A binder for this site on the Hpt domain-containing protein from Hydrogenophaga has to handle two kinds of chemistry at once. The helices present greasy leucine, isoleucine and valine side chains right beside charged and polar ones, which are costly to take out of water unless they find a partner.

The target sequence is: MFDPSKLELLIGPAPDAQRHVLEKLVEELRAALPAMQQACQENQWQVVQNYAHKYRGTSAVVGASSCAEVLGLLEHAIIVSETQPVPQLLASLNEAIANFEHAVIVHLQTLGALNERPDNH

The starting binder is a 118-residue nanobody: EVQLVESGGGLVQPGGSLRLSCTASGMIIGDNFVGWYRQAPGNQRELAATISSRGSANYADSVKGRFTISRDKNTVYLQMNSLKPEDTAVYYCHLIVFYGLLDFRSYWGQGTQVTVSS

Structure prediction before any mutation:
């Protein structure tokens, strides 16, 4: 789930600045997930928690609500030392990231209908 | 401290042209996000044109085909052709600098007046 109004309130209606933030967040989430999965397999829970903490905050501010929710559950599970659900939470995070990426593409297509280059050269 | 200074405004007849410039002191504009906004008396400030870090330009529908935004490392330009009385406004330069994903600074110039009248 993605709420684009949060980002617009933060940085305004500038389509290029919104694209910059949204594309970068998708890229960072896509890179973070396999790092968290590897850390989970190696029982490096502090590493998983550090990623979850960082991206929970970023996701919430940008309006990536489903990502923020799953990242919060990951962080909580590690804080209370109940790590048995972490592999399933990482699978849920993968789905949340995919849903977020799809919503971003749709949103940017709306912004792209307003975006024209005067020349590709 | 960063300051943006607009220049190039003035009085022009309908159908005429003006070229606005925006320069930054205290930093290089470079690959940052820059745009031109305008505000007519009694109206909200509205976007006219932006140029992204990658050089991609975006325009409001009301100015497409008539205005062109461009930049070099220290200056952002707005070439305004086929000017109409409706283009009369104060034009502001806007700079957004990203230091991290959500770590940014927003800067505005003081504006330059453009008046399109016979």

All structures and outcomes here come from computed models and evaluation of their interfaces, with nothing measured. Numbering runs sequentially along each chain, without an antibody scheme. Each mutant is built on and compared with the working design, the best so far.

## Ser53Asn + Arg54Lys + Ser56Arg

In the binder's CDR2 loop, Ser56 grazes the target's Asp16, while Ser53 and Arg54 make no lasting contact. Predicted affinity is higher, and this mutant becomes the working design.

Arg56 lies against target Asp16 and forms a salt bridge with Glu116, despite the target's positive Arg19 nearby. Asn53 brushes target His20, and Lys54 stays free. Arginine's reach toward acidic residues may explain the gain, but the three mutations cannot be separated.

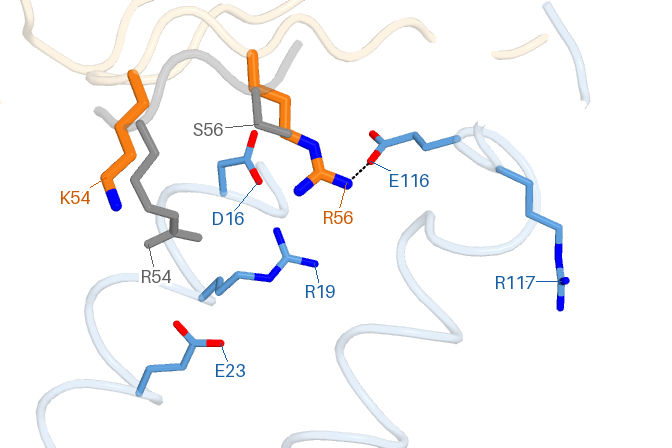
Ser56Arg and Arg54Lys, with old side chains gray, new ones orange, and target Asp16, Arg19, Glu23, Glu116 and Arg117 blue. Dashes in these pictures mark polar contacts in a single prediction; the text counts only contacts that most of the models share.

## Ile96Leu

Ile96, in CDR3, makes glancing contact with the target's Ile11 and Ala17. Leucine gives higher predicted affinity and is carried forward.

Its own contacts are just as light, but binder Leu47 now meets target Pro13, and binder Asn58 hydrogen-bonds to target Asp16 and Asn115. Moving the side chain's branch point may let the surfaces settle together better.

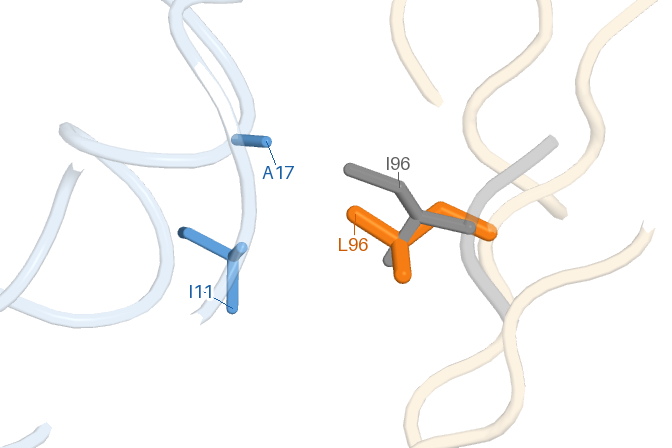
Ile96Leu beside target Ile11 and Ala17.

## Asn53Ile

The binder's Asn53 only just reaches target His20. With isoleucine there, predicted affinity is lower, so asparagine stays.

Ile53 finds no steady partner, and binder Leu47 loses target Pro13 and Ala14. A polar residue probably suits this edge better than a hydrophobic one with nothing to cover.

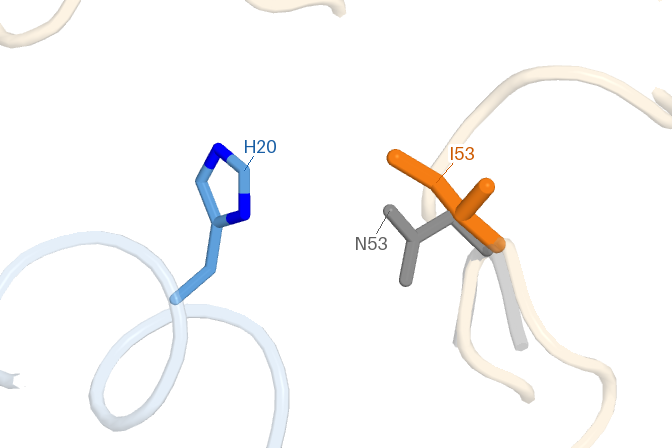
Asn53Ile with target His20.

## Arg56Lys + Phe104Ile

In the working design, Arg56 now makes its salt bridge with target Asp16, and CDR3's Phe104 covers target Leu10 and Ile11. This mutant's predicted affinity is much lower.

Lys56 keeps the charge but loses the bridge, and binder Asn58 loses its hydrogen bond to target Asn115. Ile104 reaches the same partners as the ring did, probably covering them less fully. Either mutation could be responsible.

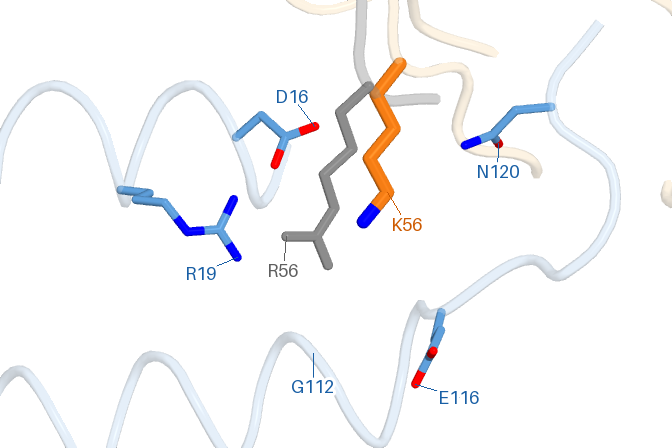
Arg56Lys among target Asp16, Arg19, Gly112 and Glu116.

## Leu96Tyr + Phe98Thr + Phe104Tyr

These CDR3 residues surround the target's Ile11. Leu96 also skims target Ala17, Phe98 rests on target His20 and Val21, and Phe104 on target Leu10. Predicted affinity comes out far lower.

No reliable binding arrangement emerges, so there are no new contacts to read. Removing one ring while adding bulk and hydroxyl groups nearby plausibly disrupts a hydrophobic cluster.

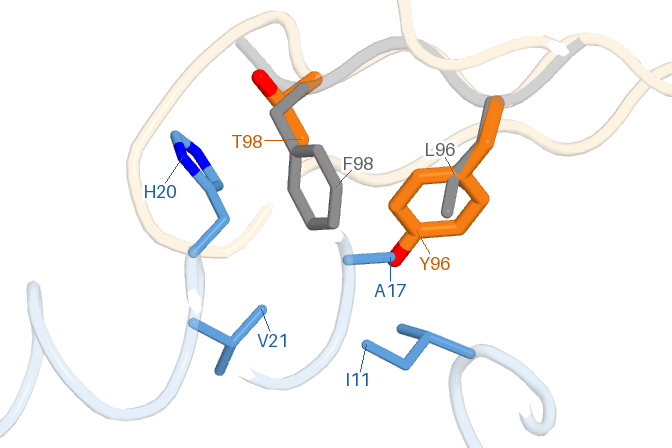
Phe98Thr and Leu96Tyr, overlaid on the earlier design's pose, with target Ile11, Ala17, His20 and Val21.

## Phe33Asn + Phe98Ile + Phe104Val

Phe33, in CDR1, lies across target Asp16, Ala17 and His20, while binder Phe98 and Phe104 together cover target Leu10, Ile11, His20 and Val21. The result is much lower predicted affinity.

The model cannot place this nanobody with any certainty. Three broad rings have become smaller side chains, which likely leaves too little surface to seat it.

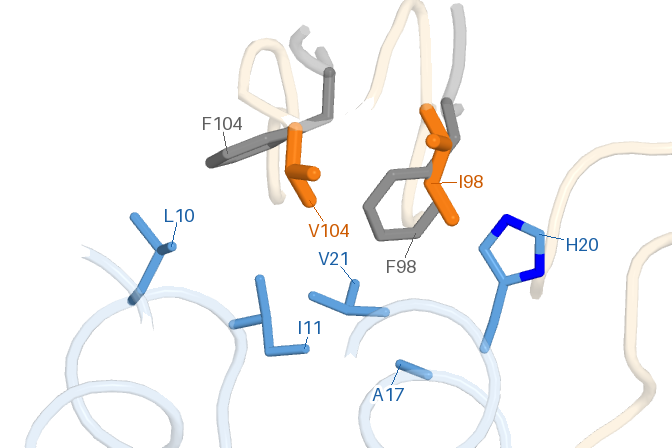
Phe98Ile and Phe104Val with target Leu10, Ile11, Ala17, His20 and Val21.

## Phe33Trp + Thr50Leu

The binder's Thr50 touches target Ala14, close to Phe33's footprint on target Asp16, Ala17 and His20. Predicted affinity is far lower for this pair.

The binding geometry is again unresolved. Both replacements are larger, so crowding is a reasonable guess, though neither is tested alone.

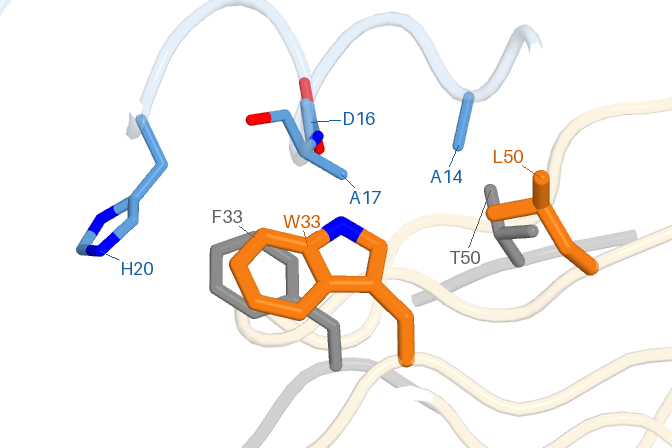
Phe33Trp and Thr50Leu near target Ala14, Asp16, Ala17 and His20.

## Phe104Val

Here the only change is to binder Phe104, the ring over target Leu10 and Ile11. Valine lowers predicted affinity.

It still touches both residues, so the list of partners hides the difference. A small branched side chain presumably buries less of this greasy patch than a phenyl ring does.

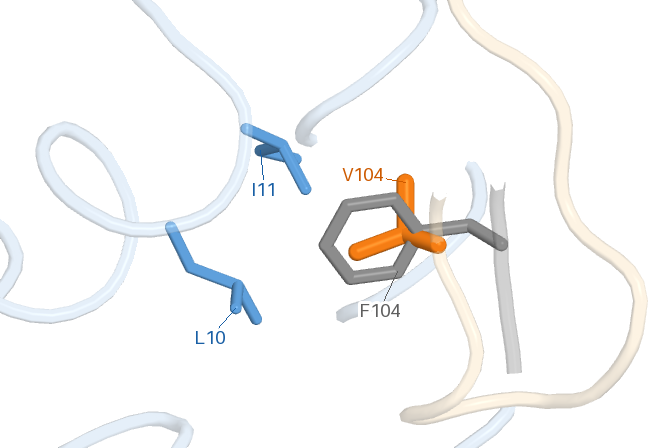
Phe104Val against target Leu10 and Ile11.

## Arg56Gln + Asn58Met + Phe104Ile

Binder Arg56 pairs with target Asp16, and Phe104 covers target Leu10 and Ile11. Binder Asn58 touches target Pro15 and hydrogen-bonds to Asp16 and Asn115. Together the mutations leave predicted affinity much lower.

Gln56 only grazes target Asp16 and Glu116, Met58 leans on target Pro15, Leu114 and Asn115, and Ile104 keeps the ring's partners. Contacts appear elsewhere, including a salt bridge from binder Lys64 to target Glu116, but they apparently cannot repay the lost polar bonds and ring.

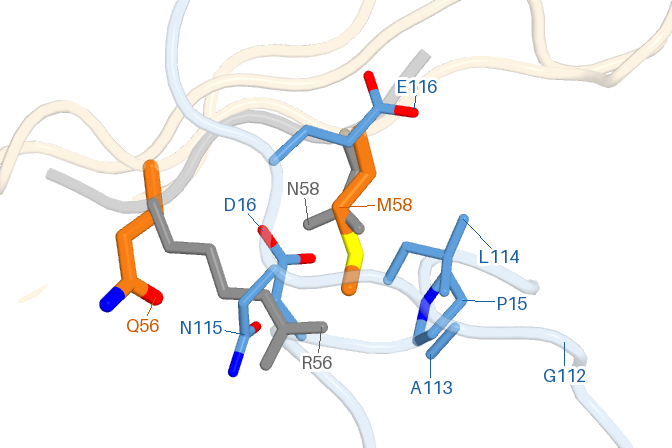
Asn58Met and Arg56Gln with target Pro15, Asp16, Leu114, Asn115 and Glu116.

## Tyr59Ser

At the end of CDR2, Tyr59 lightly contacts target Asn115. Predicted affinity is about the same, and the working design keeps tyrosine.

Ser59 skims target Ala113 and Leu114. Binder Asn58 gains target Leu114 but loses Pro15 and its hydrogen bond to Asn115. Position 59 looks peripheral, so its ring may contribute little.

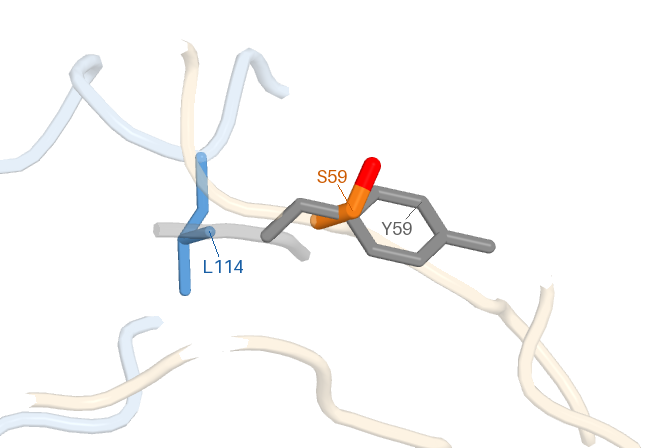
Tyr59Ser next to target Leu114.

## Asn32Lys + Ser106His

Neither Asn32 in CDR1 nor Ser106 in CDR3 consistently touches the target. The mutant has higher predicted affinity, and both mutations join the working design.

His106 hydrogen-bonds to the backbone of target Leu10 and sits against Ile11, although binder Leu47 loses target Ala14. Histidine offers a flat ring and polar nitrogens, a useful mix at the rim of a hydrophobic patch. Lys32 makes no steady contact, but its contribution cannot be excluded.

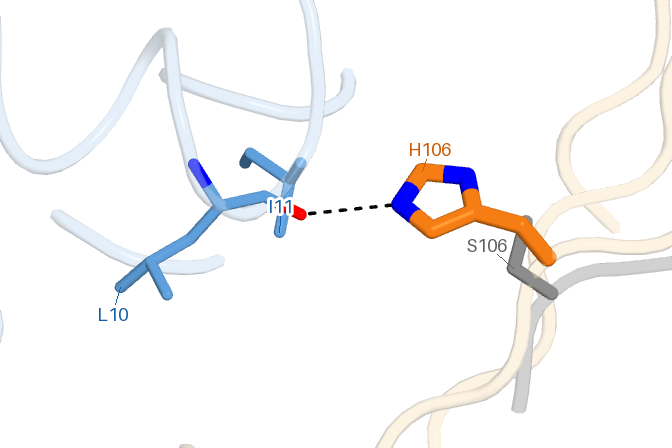
Ser106His alongside target Leu10 and Ile11.

## Leu102Arg + Phe104Leu

In CDR3, Leu102 rests on target Thr58 and Val61, and Phe104 on target Leu10 and Ile11. Changing both makes predicted affinity far lower.

The nanobody shifts on the target. Arg102 keeps target Thr58 but loses Val61, while Leu104 retains both partners. A charge on a largely nonpolar surface and a missing ring are both likely costs.

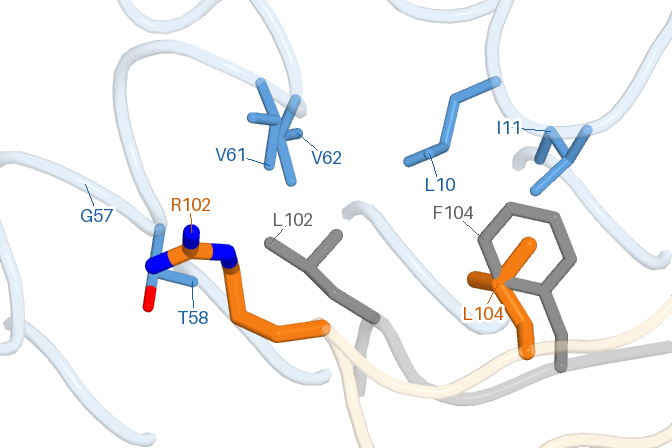
Leu102Arg and Phe104Leu with target Leu10, Ile11, Thr58, Val61 and Val62.

## Arg56His

By now binder Arg56 bridges to target Asp16 and hydrogen-bonds to the backbone of target Gly112 and Ala113. Histidine leaves predicted affinity essentially unchanged, and arginine is retained.

His56 lies against target Asp16 and hydrogen-bonds to it, so a salt bridge seems dispensable. Relief from repulsion by target Arg19 may offset the lost bonds.

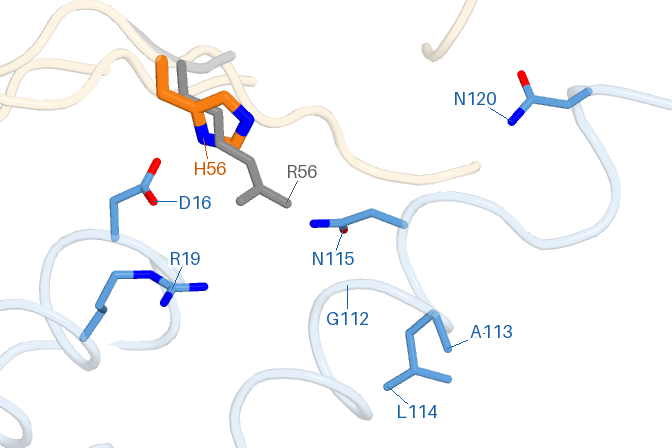
Arg56His among target Asp16, Arg19, Gly112 and Ala113.

## Arg56Ser + His106Glu

Binder Arg56 engages target Asp16, Gly112 and Ala113, while His106 engages target Leu10 and Ile11. Lower predicted affinity follows.

Ser56 still hydrogen-bonds to target Asp16 but lacks the packing of arginine or histidine. Glu106 has no stable contact, as might be expected of a carboxylate beside a greasy patch. Both losses may matter.

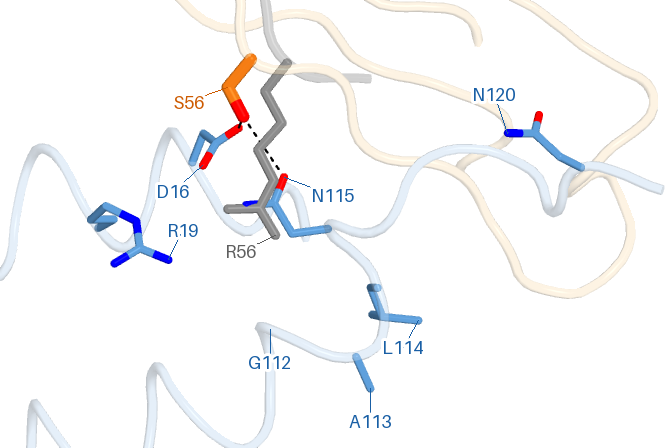
Arg56Ser with target Asp16, Arg19, Gly112 and Ala113.

## Lys54Gln + Arg56Gln + Asn58Ile

Within CDR2, Lys54 is free, Arg56 holds target Asp16, Gly112 and Ala113, and Asn58 touches target Pro15. Predicted affinity is lower than the working design's.

Gln54 remains unengaged, Gln56 hardly reaches target Asp16, and Ile58 presses against target Pro15 and Asp16. The aspartate thus trades a charged partner for a hydrophobic neighbor, probably a poor exchange.

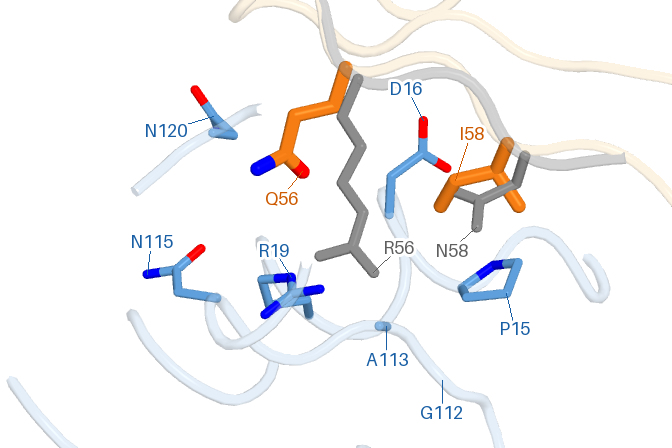
Arg56Gln and Asn58Ile near target Pro15, Asp16, Arg19 and Asn115.

## Thr50Arg + Phe104Trp

Binder Thr50 sits on target Ala14, and Phe104 on target Leu10 and Ile11. With both enlarged, predicted affinity is much lower.

The new residues keep those partners, but the nanobody moves, separating its Tyr37 from target Pro13 and its Phe98 from target Ile11. The added bulk may pry neighboring contacts apart.

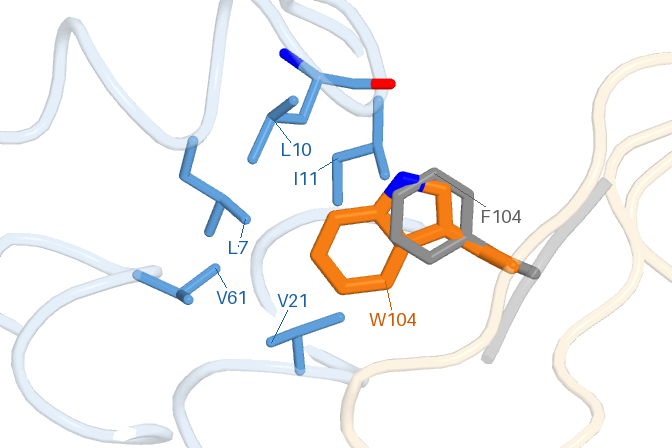
Phe104Trp amid target Leu7, Leu10, Ile11, Val21 and Val61.

## Phe33Asp + Phe98Glu

Binder Phe33 covers target Asp16, Ala17 and His20, and Phe98 covers target Ile11, His20 and Val21. The two acids give far lower predicted affinity.

The prediction yields no trustworthy complex. Negative charges near the target's Asp16 and its hydrophobic side chains would probably bring repulsion and a desolvation cost, on top of losing two rings.

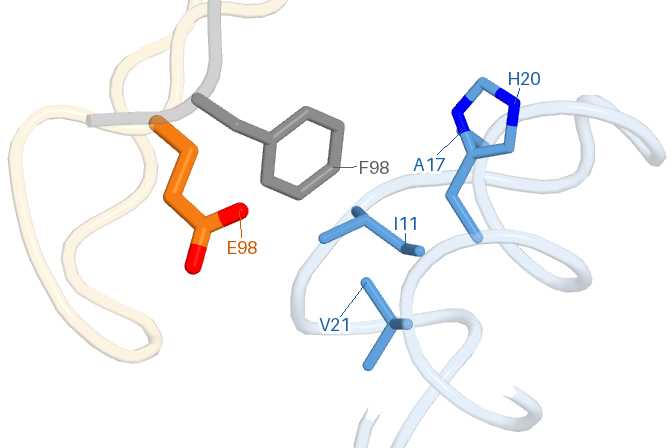
Phe98Glu with target Ile11, Ala17, His20 and Val21.

## What this target wants

The best design carries Asn32Lys + Ser53Asn + Arg54Lys + Ser56Arg + Ile96Leu + Ser106His. Its interface is confidently modelled, and its predicted affinity is much higher than the starting nanobody's.

Its sequence is: EVQLVESGGGLVQPGGSLRLSCTASGMIIGDKFVGWYRQAPGNQRELAATISNKGRANYADSVKGRFTISRDKNTVYLQMNSLKPEDTAVYYCHLLVFYGLLDFRHYWGQGTQVTVSS

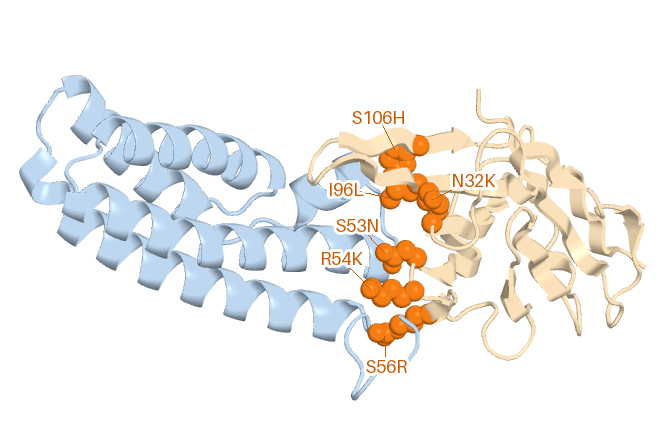
The whole final complex, with the target pale blue, the binder pale orange and side chains that differ from the start as orange spheres.

The predictions favor a hydrophobic center built from binder Phe33, Phe98 and Phe104, spread over target Leu10, Ile11, Ala17, His20 and Val21. Only Phe104 is tested alone, but every mutant that alters any of these rings has lower predicted affinity. Binder Leu101, never mutated, and Leu102 extend the cover toward target Leu25, Thr58 and Val61, and leucine is preferred to isoleucine at binder position 96.

Around that center, the models favor polar side chains that can also pack. Binder position 56 does best with arginine or histidine, which both lie against target Asp16 and bond to it. Histidine at 106, introduced together with Lys32, reaches the target's backbone, and asparagine suits 53 better than isoleucine.

The predictions argue against shrinking the phenylalanines. With less certainty, because the mutations come in combination, they also disfavor charges in the hydrophobic center, extra bulk at binder positions 33, 50 and 104, an acid at 106, and hydrophobic replacements for Asn58.